Target, an FCD domain-containing protein from Actinomycetes (possibly one domain of it): MGWADHYRRRDALDAVLSDARRDPSAPLIVDPDVFGSLHELLLALDHRWQNKLTARMESARLDGHMDEDRVTAELAAEEPVLRAVLDAHLSLGSYRTVGMTP

Starting binder, a 115-residue nanobody: QVQLVESGGALVQPGGSLRLSCAASGFPVEFGYMRWYRQAPGKEREWVAGMDGFDGSTSYEDSVKGRFTISRDDARNTVYLQMNSLKPEDTAVYYCNVLRSRSYWGQGTQVTVSS

Co-folded model of the target and the binder:
């Protein structure tokens, strides 16, 4: 069922972020039943960030107070673990050494 | 540190084609939301095209739709803007942009379409 798969993926991302709270730079545990690779997990985390950011940008435009840097900084303050995990794991060197396929 | 360097801007005749490049460093281009903007003299900077890193989906400003194509080469960590059927109103400085934890901009490349 589409709902069951949706919840499984959402729960897996939430678990990754919960575990990463202690140390966002620590190696991430990839659930093979949900994600095929670390690369796919990182893309899913980045997609969550982009979705949240897009929603806040739309709200800011409707309010007439659109400032991309301010909105982005506000999201980073609200989602510090997500931002920290992405920053720690998306550097080109770190990305290449954790098993990403060429 | 995130850096974006545009290249490929030139003087072209109306109806011509040009491909702009945006070489990225400090992050893989398949992450984040890569965008092209342009700024004509005396005008505000305007969005032209964007590409979502997650699924590769693209979007375009109405006036360039069907003429411009954004693409990327993950191996070269580079984003492209293919511009076809160029018009004098496409004359501008073109900027590459990525929105990650903050907005990052390149220095721009000049495109001039002479009438």
């Amino acid at each position: 069922m589409g709902w069951a798969d949706h919840y499984r993926r959402r729960d897996a991302l939430d678990a990754v972020l919960s575990d990463a709270r202690r140390d966002p730079s620590a190696p991430l545990i990839v659930d093979p039943d949900v994600f095929g690779s670390l690369h796919e997990l990182l893309l899913a985390l980045d997609h969550r960030w982009q979705n949240k950011l897009t929603a806040r940008m739309e709200s800011a435009r409707l309010d007439g107070h659109m400032d991309e840097d301010r909105v982005t900084a506000e999201l980073a303050a609200e989602e510090p673990v997500l931002r920290a995990v992405l920053d720690a794991h998306l550097s080109l060197g770190s990305y290449r050494t954790v098993g990403m396929t060429p | 540190q995130v850096q974006l360097v545009e290249s490929g801007g030139a003087l072209v005749q109306p109806g011509g084609s040009l491909r702009l490049s945006c070489a990225a460093s400090g992050f893989p281009v398949e992450f984040g939301y890569m965008r092209w903007y342009r700024q004509a003299p005396g005008k505000e900077r305007e969005w032209v095209a964007g590409m979502d890193g997650f699924d590769g989906s693209t979007s375009y400003e109405d006036s360039v739709k069907g003429r411009f194509t954004i693409s990327r080469d993950d191996a070269r960590n580079t984003v492209y803007l293919q511009m076809n059927s160029l018009k004098p109103e496409d004359t501008a400085v073109y900027y590459c942009n990525v929105l990650r934890s903050r907005s990052y901009w390149g220095q721009g490349t000049q495109v001039t379409v002479s009438s």

The site lay on target helices, mixing hydrophobic residues such as Leu43, Leu53 and Met57 with polar and acidic ones such as Asp46, Gln50 and Glu68. Every structure and binding effect described here was computed, not measured. Numbering is sequential along each chain, not an antibody scheme, and CDR1 to CDR3 are the nanobody's binding loops.

The starting binder, which had no reliable bound pose, was the first reference: the best design so far, on which each trial was built and against which it was judged.

## Trial 1

The takeaway for Pro28→Leu in CDR1 with Phe54→Met in CDR2: predicted binding deteriorated. Both mutations traded a ring for a more flexible hydrophobic chain. Neither design settled on the target, so contacts could not explain the loss.

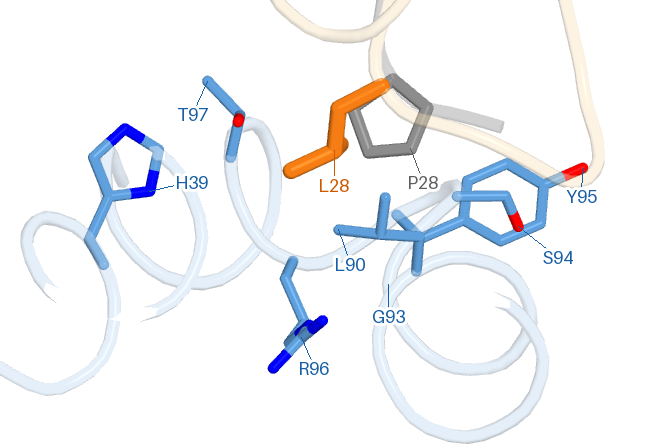
Pro28→Leu near target Leu90 and Tyr95, with the old side chain gray, the new one orange and target residues blue. Dashes in these pictures mark polar contacts in a single prediction; the text goes by what most predictions agree on, which may be fewer bonds.

## Trial 2

Gly32→Glu in CDR1 and Ser101→Pro in CDR3 rendered the binder less potent in the prediction. Losing glycine and gaining proline both restrict a backbone, but there was still no dependable pose to interpret.

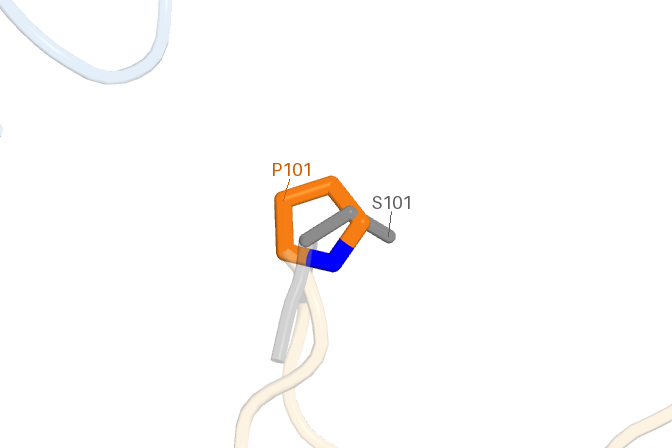
Ser101→Pro, with the old binder laid onto the new pose and no target residue close enough to draw.

## Trial 3

The Tyr33→Gln (CDR1), Ser103→Asn (CDR3) variant was expected to bind far more tightly, and became the reference. A credible pose appeared: Gln33 grazed target Gln50, while Asn103 hydrogen-bonded to target Glu68 and Asp69, also engaging the latter through a backbone bond. An amide is a good donor for such acids, although either mutation could have driven the gain.

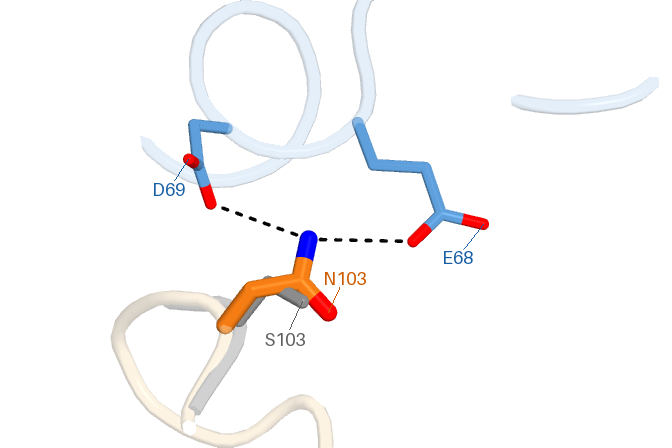
Ser103→Asn beside target Glu68 and Asp69.

## Trial 4

With Pro28→Thr and Phe54→Tyr in place, the binder was predicted to bind far more loosely. Pro28 had rested on target Tyr95, and Phe54 against target Leu43 and His47. Both mutations brought a hydroxyl to these largely nonpolar contacts, and the pose became uncertain.

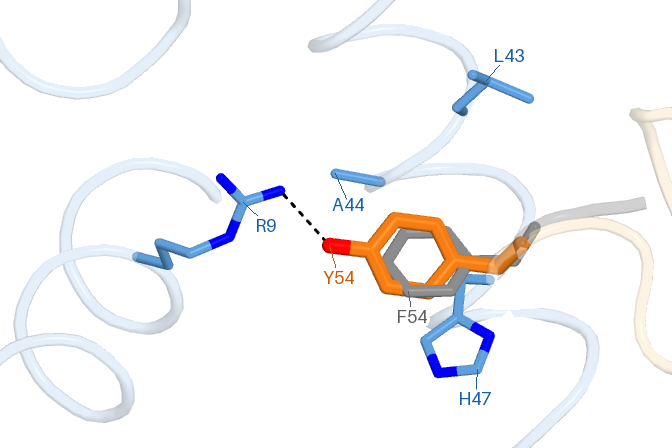
Phe54→Tyr near target Leu43 and His47.

## Trial 5

For Pro28→Thr with Ser101→Asp, the computed verdict was detrimental. Thr28 still lay against target Tyr95. Asp101, like the serine, only brushed target Thr72 and Arg83, and binder Glu30 gained a hydrogen bond to target His39. These contacts did not explain the decline, but the surviving pose cast suspicion on Tyr54 in trial 4.

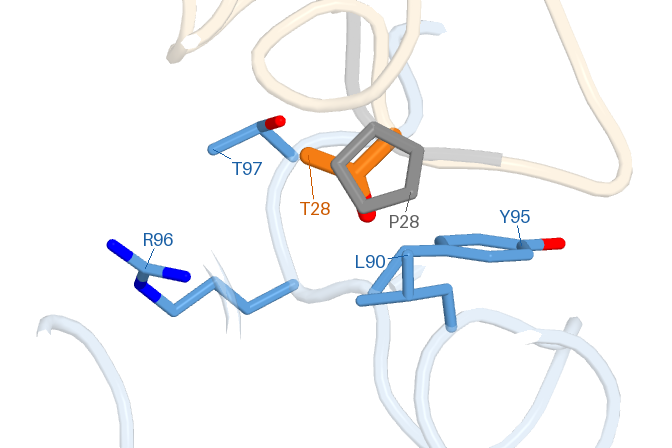
Pro28→Thr near target Leu90 and Tyr95.

## Trial 6

The takeaway for Gly26→Asn in CDR1 with Ser101→Asp: predicted binding improved, and both were carried forward. The contacts offered no clear reason. Asn26, like the glycine, skimmed target Leu90 and Ser91, while Asp101 sat near the like-charged target Asp87. Binder Glu30 and Phe54 even lost their packing on target His39 and Leu43, respectively.

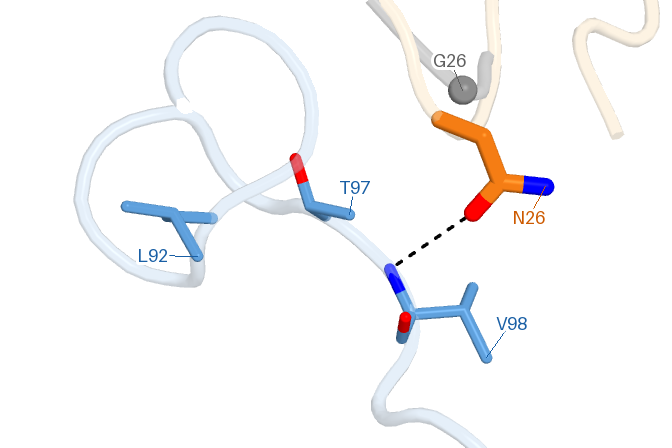
Gly26→Asn near target Leu92, Thr97 and Val98.

## Trial 7

Asn26→Gly, Phe31→Leu (CDR1) and Phe54→Tyr left the binder much less potent in the model. Phe31 had covered target His39, Leu42, Leu43, Asp46, Leu90 and Tyr95; the smaller leucine kept only Leu43, Leu90 and Tyr95, which may have contributed. Gly26 remained peripheral, and Tyr54 preserved the contact with target His47.

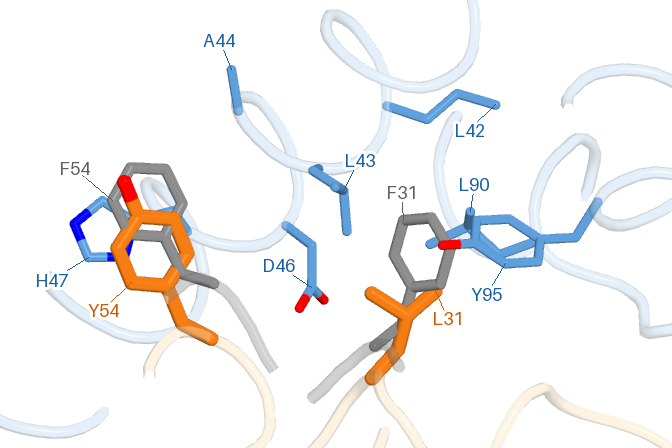
Phe31→Leu and Phe54→Tyr near target Leu43, His47 and Tyr95.

## Trial 8

The Asn26→Pro, Phe31→Tyr, Asn103→Phe variant was expected to bind much less tightly. No trustworthy pose remained. Phenylalanine could not reproduce Asn103's side-chain hydrogen bonds to target Glu68 and Asp69, but the stiffer residue 26 or the hydroxyl added to Phe31's broadly packed ring could also have mattered.

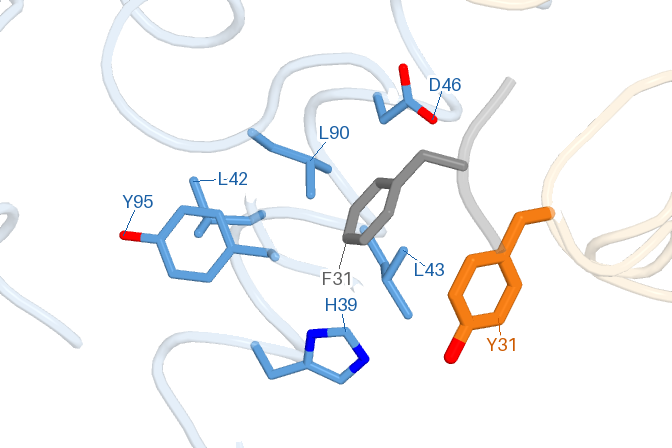
Phe31→Tyr near target Leu43, Asp46 and Tyr95.

## Trial 9

Once Gln33→Gly joined Leu99→Arg and Asn103→Thr in CDR3, modelled binding became far looser. Leu99 had packed against target Leu53, Glu68 and Thr72. Arg99 contacted Leu53 and Met57, made a backbone bond to Gln50 and formed a salt bridge with Glu68.

However, binder Arg35 lost its own bridge to that glutamate, Thr103 lacked the asparagine's hydrogen bonds, and Gly33 made no lasting contact. The new salt bridge may simply have displaced an existing one.

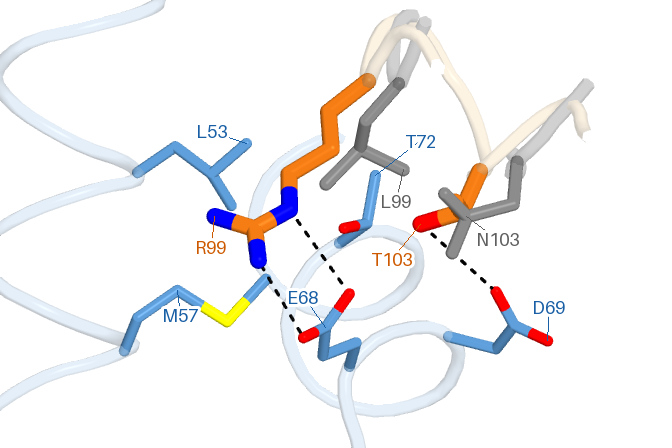
Leu99→Arg and Asn103→Thr near target Leu53, Met57 and Glu68.

## Trial 10

For Phe31→Trp with Phe54→Gln, the predicted verdict was strongly detrimental. The pose was no longer reliable. Tryptophan may have crowded the patch around target Leu43, or glutamine may have poorly replaced the ring against target His47.

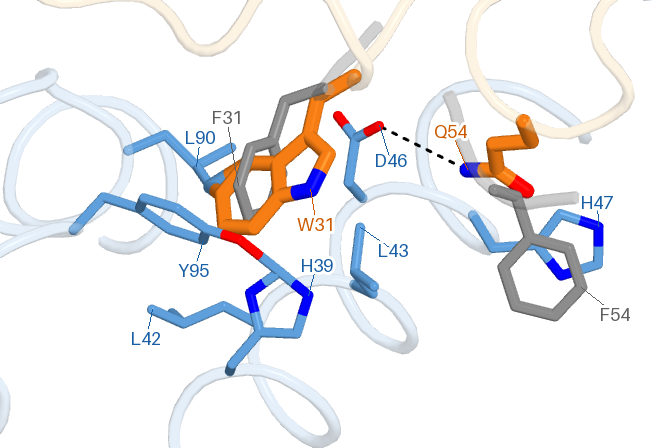
Phe31→Trp and Phe54→Gln near target Leu43, His47 and Tyr95.

## Trial 11

The takeaway for Asn26→Ser, Phe31→Tyr and Asn103→Val: predicted binding improved, making this the reference. The pose shifted, and Ser26 had no persistent contact. Tyr31 kept only target Leu43 from the old patch but added a backbone hydrogen bond to target Gln50. Val103 exchanged hydrogen bonding for packing on target Met57 and Glu68, a plausible fit for a compact hydrophobic side chain.

Binder Gln33 now packed on and made a backbone bond to target Gln50, and binder Asp52 bonded to target His47. Losses included the Arg35 salt bridge and binder Gly32's backbone bond to target Asp46. The gain could not be assigned to any one mutation.

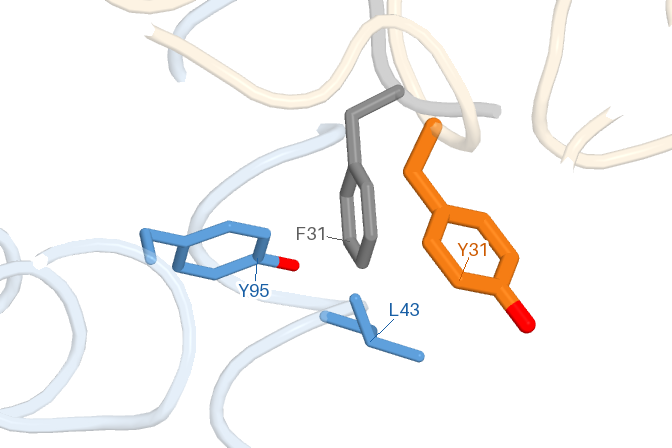
Phe31→Tyr near target Leu43 and Tyr95, with the old binder laid onto the new pose.

## Trial 12

Pro28→Thr with Phe54→Tyr rendered the binder far less potent in the prediction. As in trial 4, the original residues had packed on target Tyr95, Leu43 and His47, and replacing them left no convincing pose.

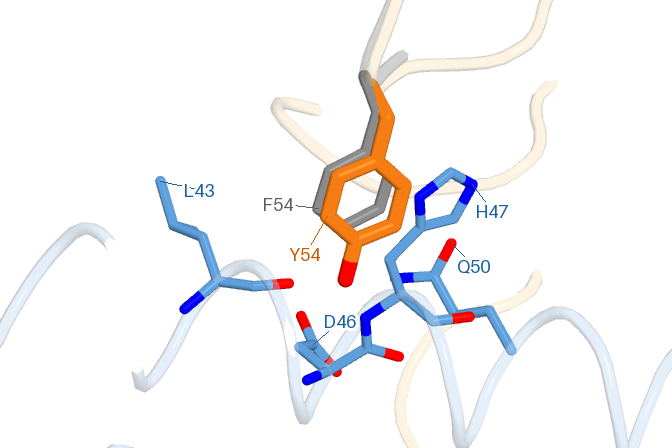
Phe54→Tyr near target Leu43 and His47, with the variant laid onto the earlier pose.

## Trial 13

The Tyr31→Leu, Phe54→Tyr variant was expected to bind far less tightly. In a shifted pose, Leu31 touched target Leu43, Leu90 and Tyr95 but lacked the backbone bond to Gln50. Tyr54 kept target Leu43 and His47, reached Gln50 and hydrogen-bonded to Asp46. Added contacts were thus a poor guide to the outcome.

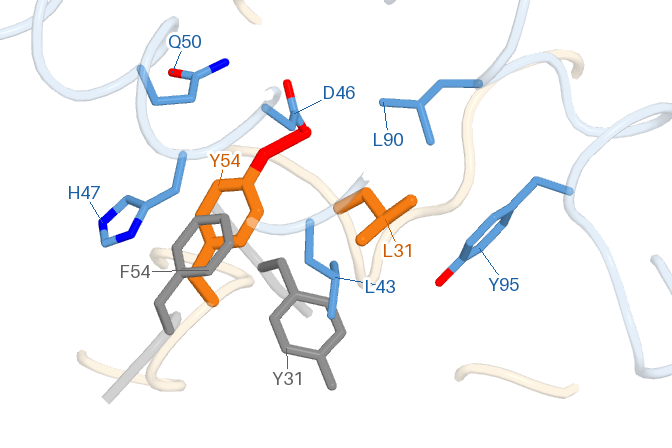
Phe54→Tyr and Tyr31→Leu near target Leu43, Asp46 and Gln50.

## Trial 14

With Phe54→Ile and Arg100→Phe (CDR3) in place, predicted binding was much looser, and the pose was in doubt. Arg100 had formed a salt bridge with target Asp46 and a backbone bond to target Trp49. Phenylalanine lacked the charge for that bridge, while isoleucine removed the flat ring against target Leu43 and His47.

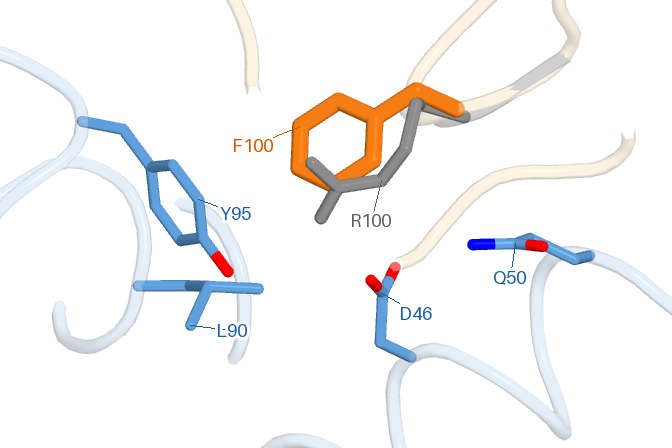
Arg100→Phe near target Asp46, with the variant laid onto the earlier pose.

## Trial 15

For Arg102→Lys with Val103→Phe, both in CDR3, the computed verdict was heavily detrimental. No clear pose survived. Arg102 had only brushed target Leu53 and Thr72, and lysine kept its charge, so excess bulk against target Met57 and Glu68 seemed the likelier cause.

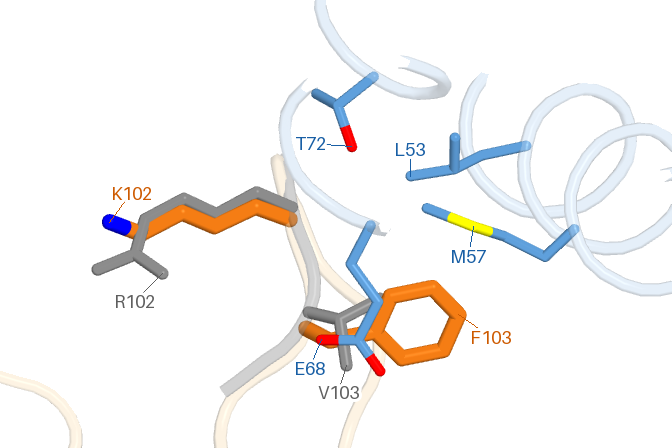
Val103→Phe and Arg102→Lys near target Leu53, Met57 and Glu68.

## Trial 16

The takeaway for Gly32→Leu with Arg100→Ile: predicted binding deteriorated sharply, with no dependable pose. Leucine added bulk where glycine had skimmed target Gln50, and isoleucine could not pair with target Asp46.

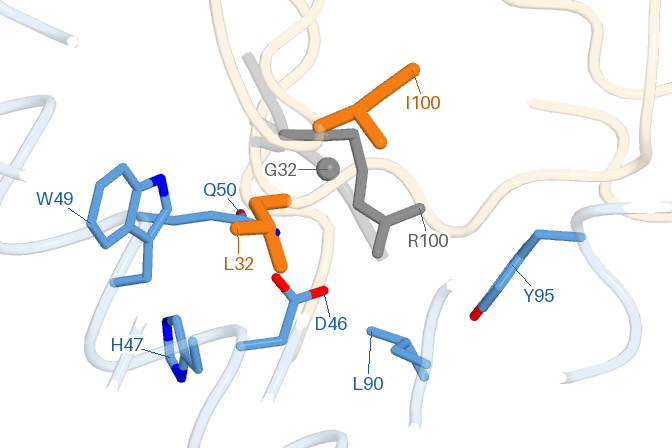
Arg100→Ile and Gly32→Leu near target Asp46 and Gln50, with the variant laid onto the earlier pose.

## Trial 17

Gly32→Leu, Asp101→Gln and Val103→Ala made the binder far less potent in the model. Gln101 packed on target Arg83 and Leu92 but lost the backbone bond to Trp49. Ala103 kept target Glu68 without reaching Met57, and binder Leu99 traded target Gln50 for Met57. Leu32 still grazed Gln50; the surviving pose suggested that losing Arg100 had mattered in trial 16.

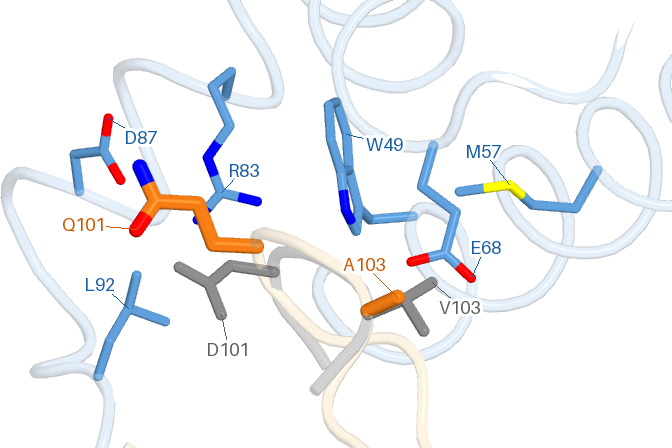
Asp101→Gln and Val103→Ala near target Trp49, Met57 and Arg83.

## Trial 18

The Phe54→Trp, Asp101→Pro, Arg102→Ser variant was expected to bind far more weakly, and had no reliable pose. Proline, lacking a backbone NH, may have disrupted the bond to target Trp49. Tryptophan also enlarged the ring against target Leu43 and His47, while serine replaced a lightly contacting arginine.

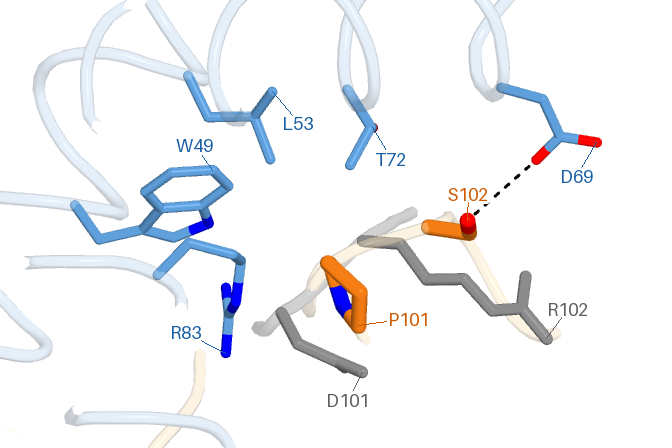
Asp101→Pro and Arg102→Ser near target Trp49, Leu53 and Thr72.

## What the predictions favored

The best design came from trial 11, carrying Gly26→Ser, Phe31→Tyr, Tyr33→Gln, Ser101→Asp and Ser103→Val relative to the start. It had a confidently modelled interface and was predicted to bind far better than the starting nanobody.

Final sequence: QVQLVESGGALVQPGGSLRLSCAASSFPVEYGQMRWYRQAPGKEREWVAGMDGFDGSTSYEDSVKGRFTISRDDARNTVYLQMNSLKPEDTAVYYCNVLRDRVYWGQGTQVTVSS

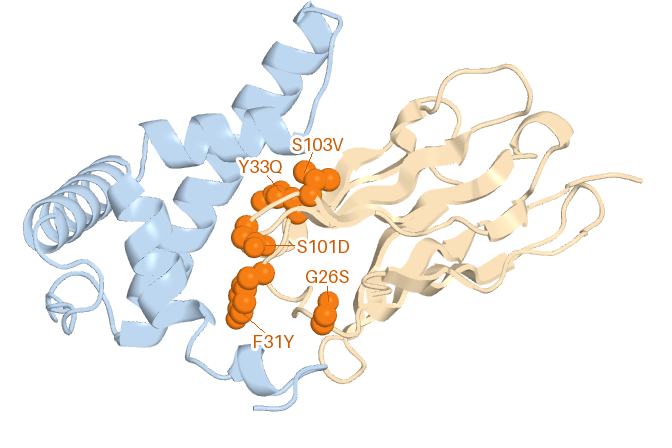
The final complex, with the target pale blue, the binder pale orange and side chains differing from the start as orange spheres.

In CDR1 and CDR2, the predictions favored proline at 28 against target Tyr95, an aromatic ring at 31 and phenylalanine at 54 on target Leu43, with the latter also meeting His47. Binder Tyr31 and Gln33 made backbone bonds to target Gln50, and Asp52 supplied a polar partner for His47.

In CDR3, they favored leucine at 99 against target Gln50 and Leu53, a positive charge at 100 for target Asp46, and a backbone at 100 and 101 able to bond to target Trp49. Position 103 suited valine against target Met57 and Glu68, or asparagine in the earlier pose. Framework Trp105 also packed on and hydrogen-bonded to Glu68.

The changes to avoid were replacing Phe54, making residue 100 hydrophobic, enlarging Gly32, and placing proline at 101 or phenylalanine at 103. Each appeared only in designs predicted to bind worse, though always alongside other mutations, so none was shown to be harmful alone.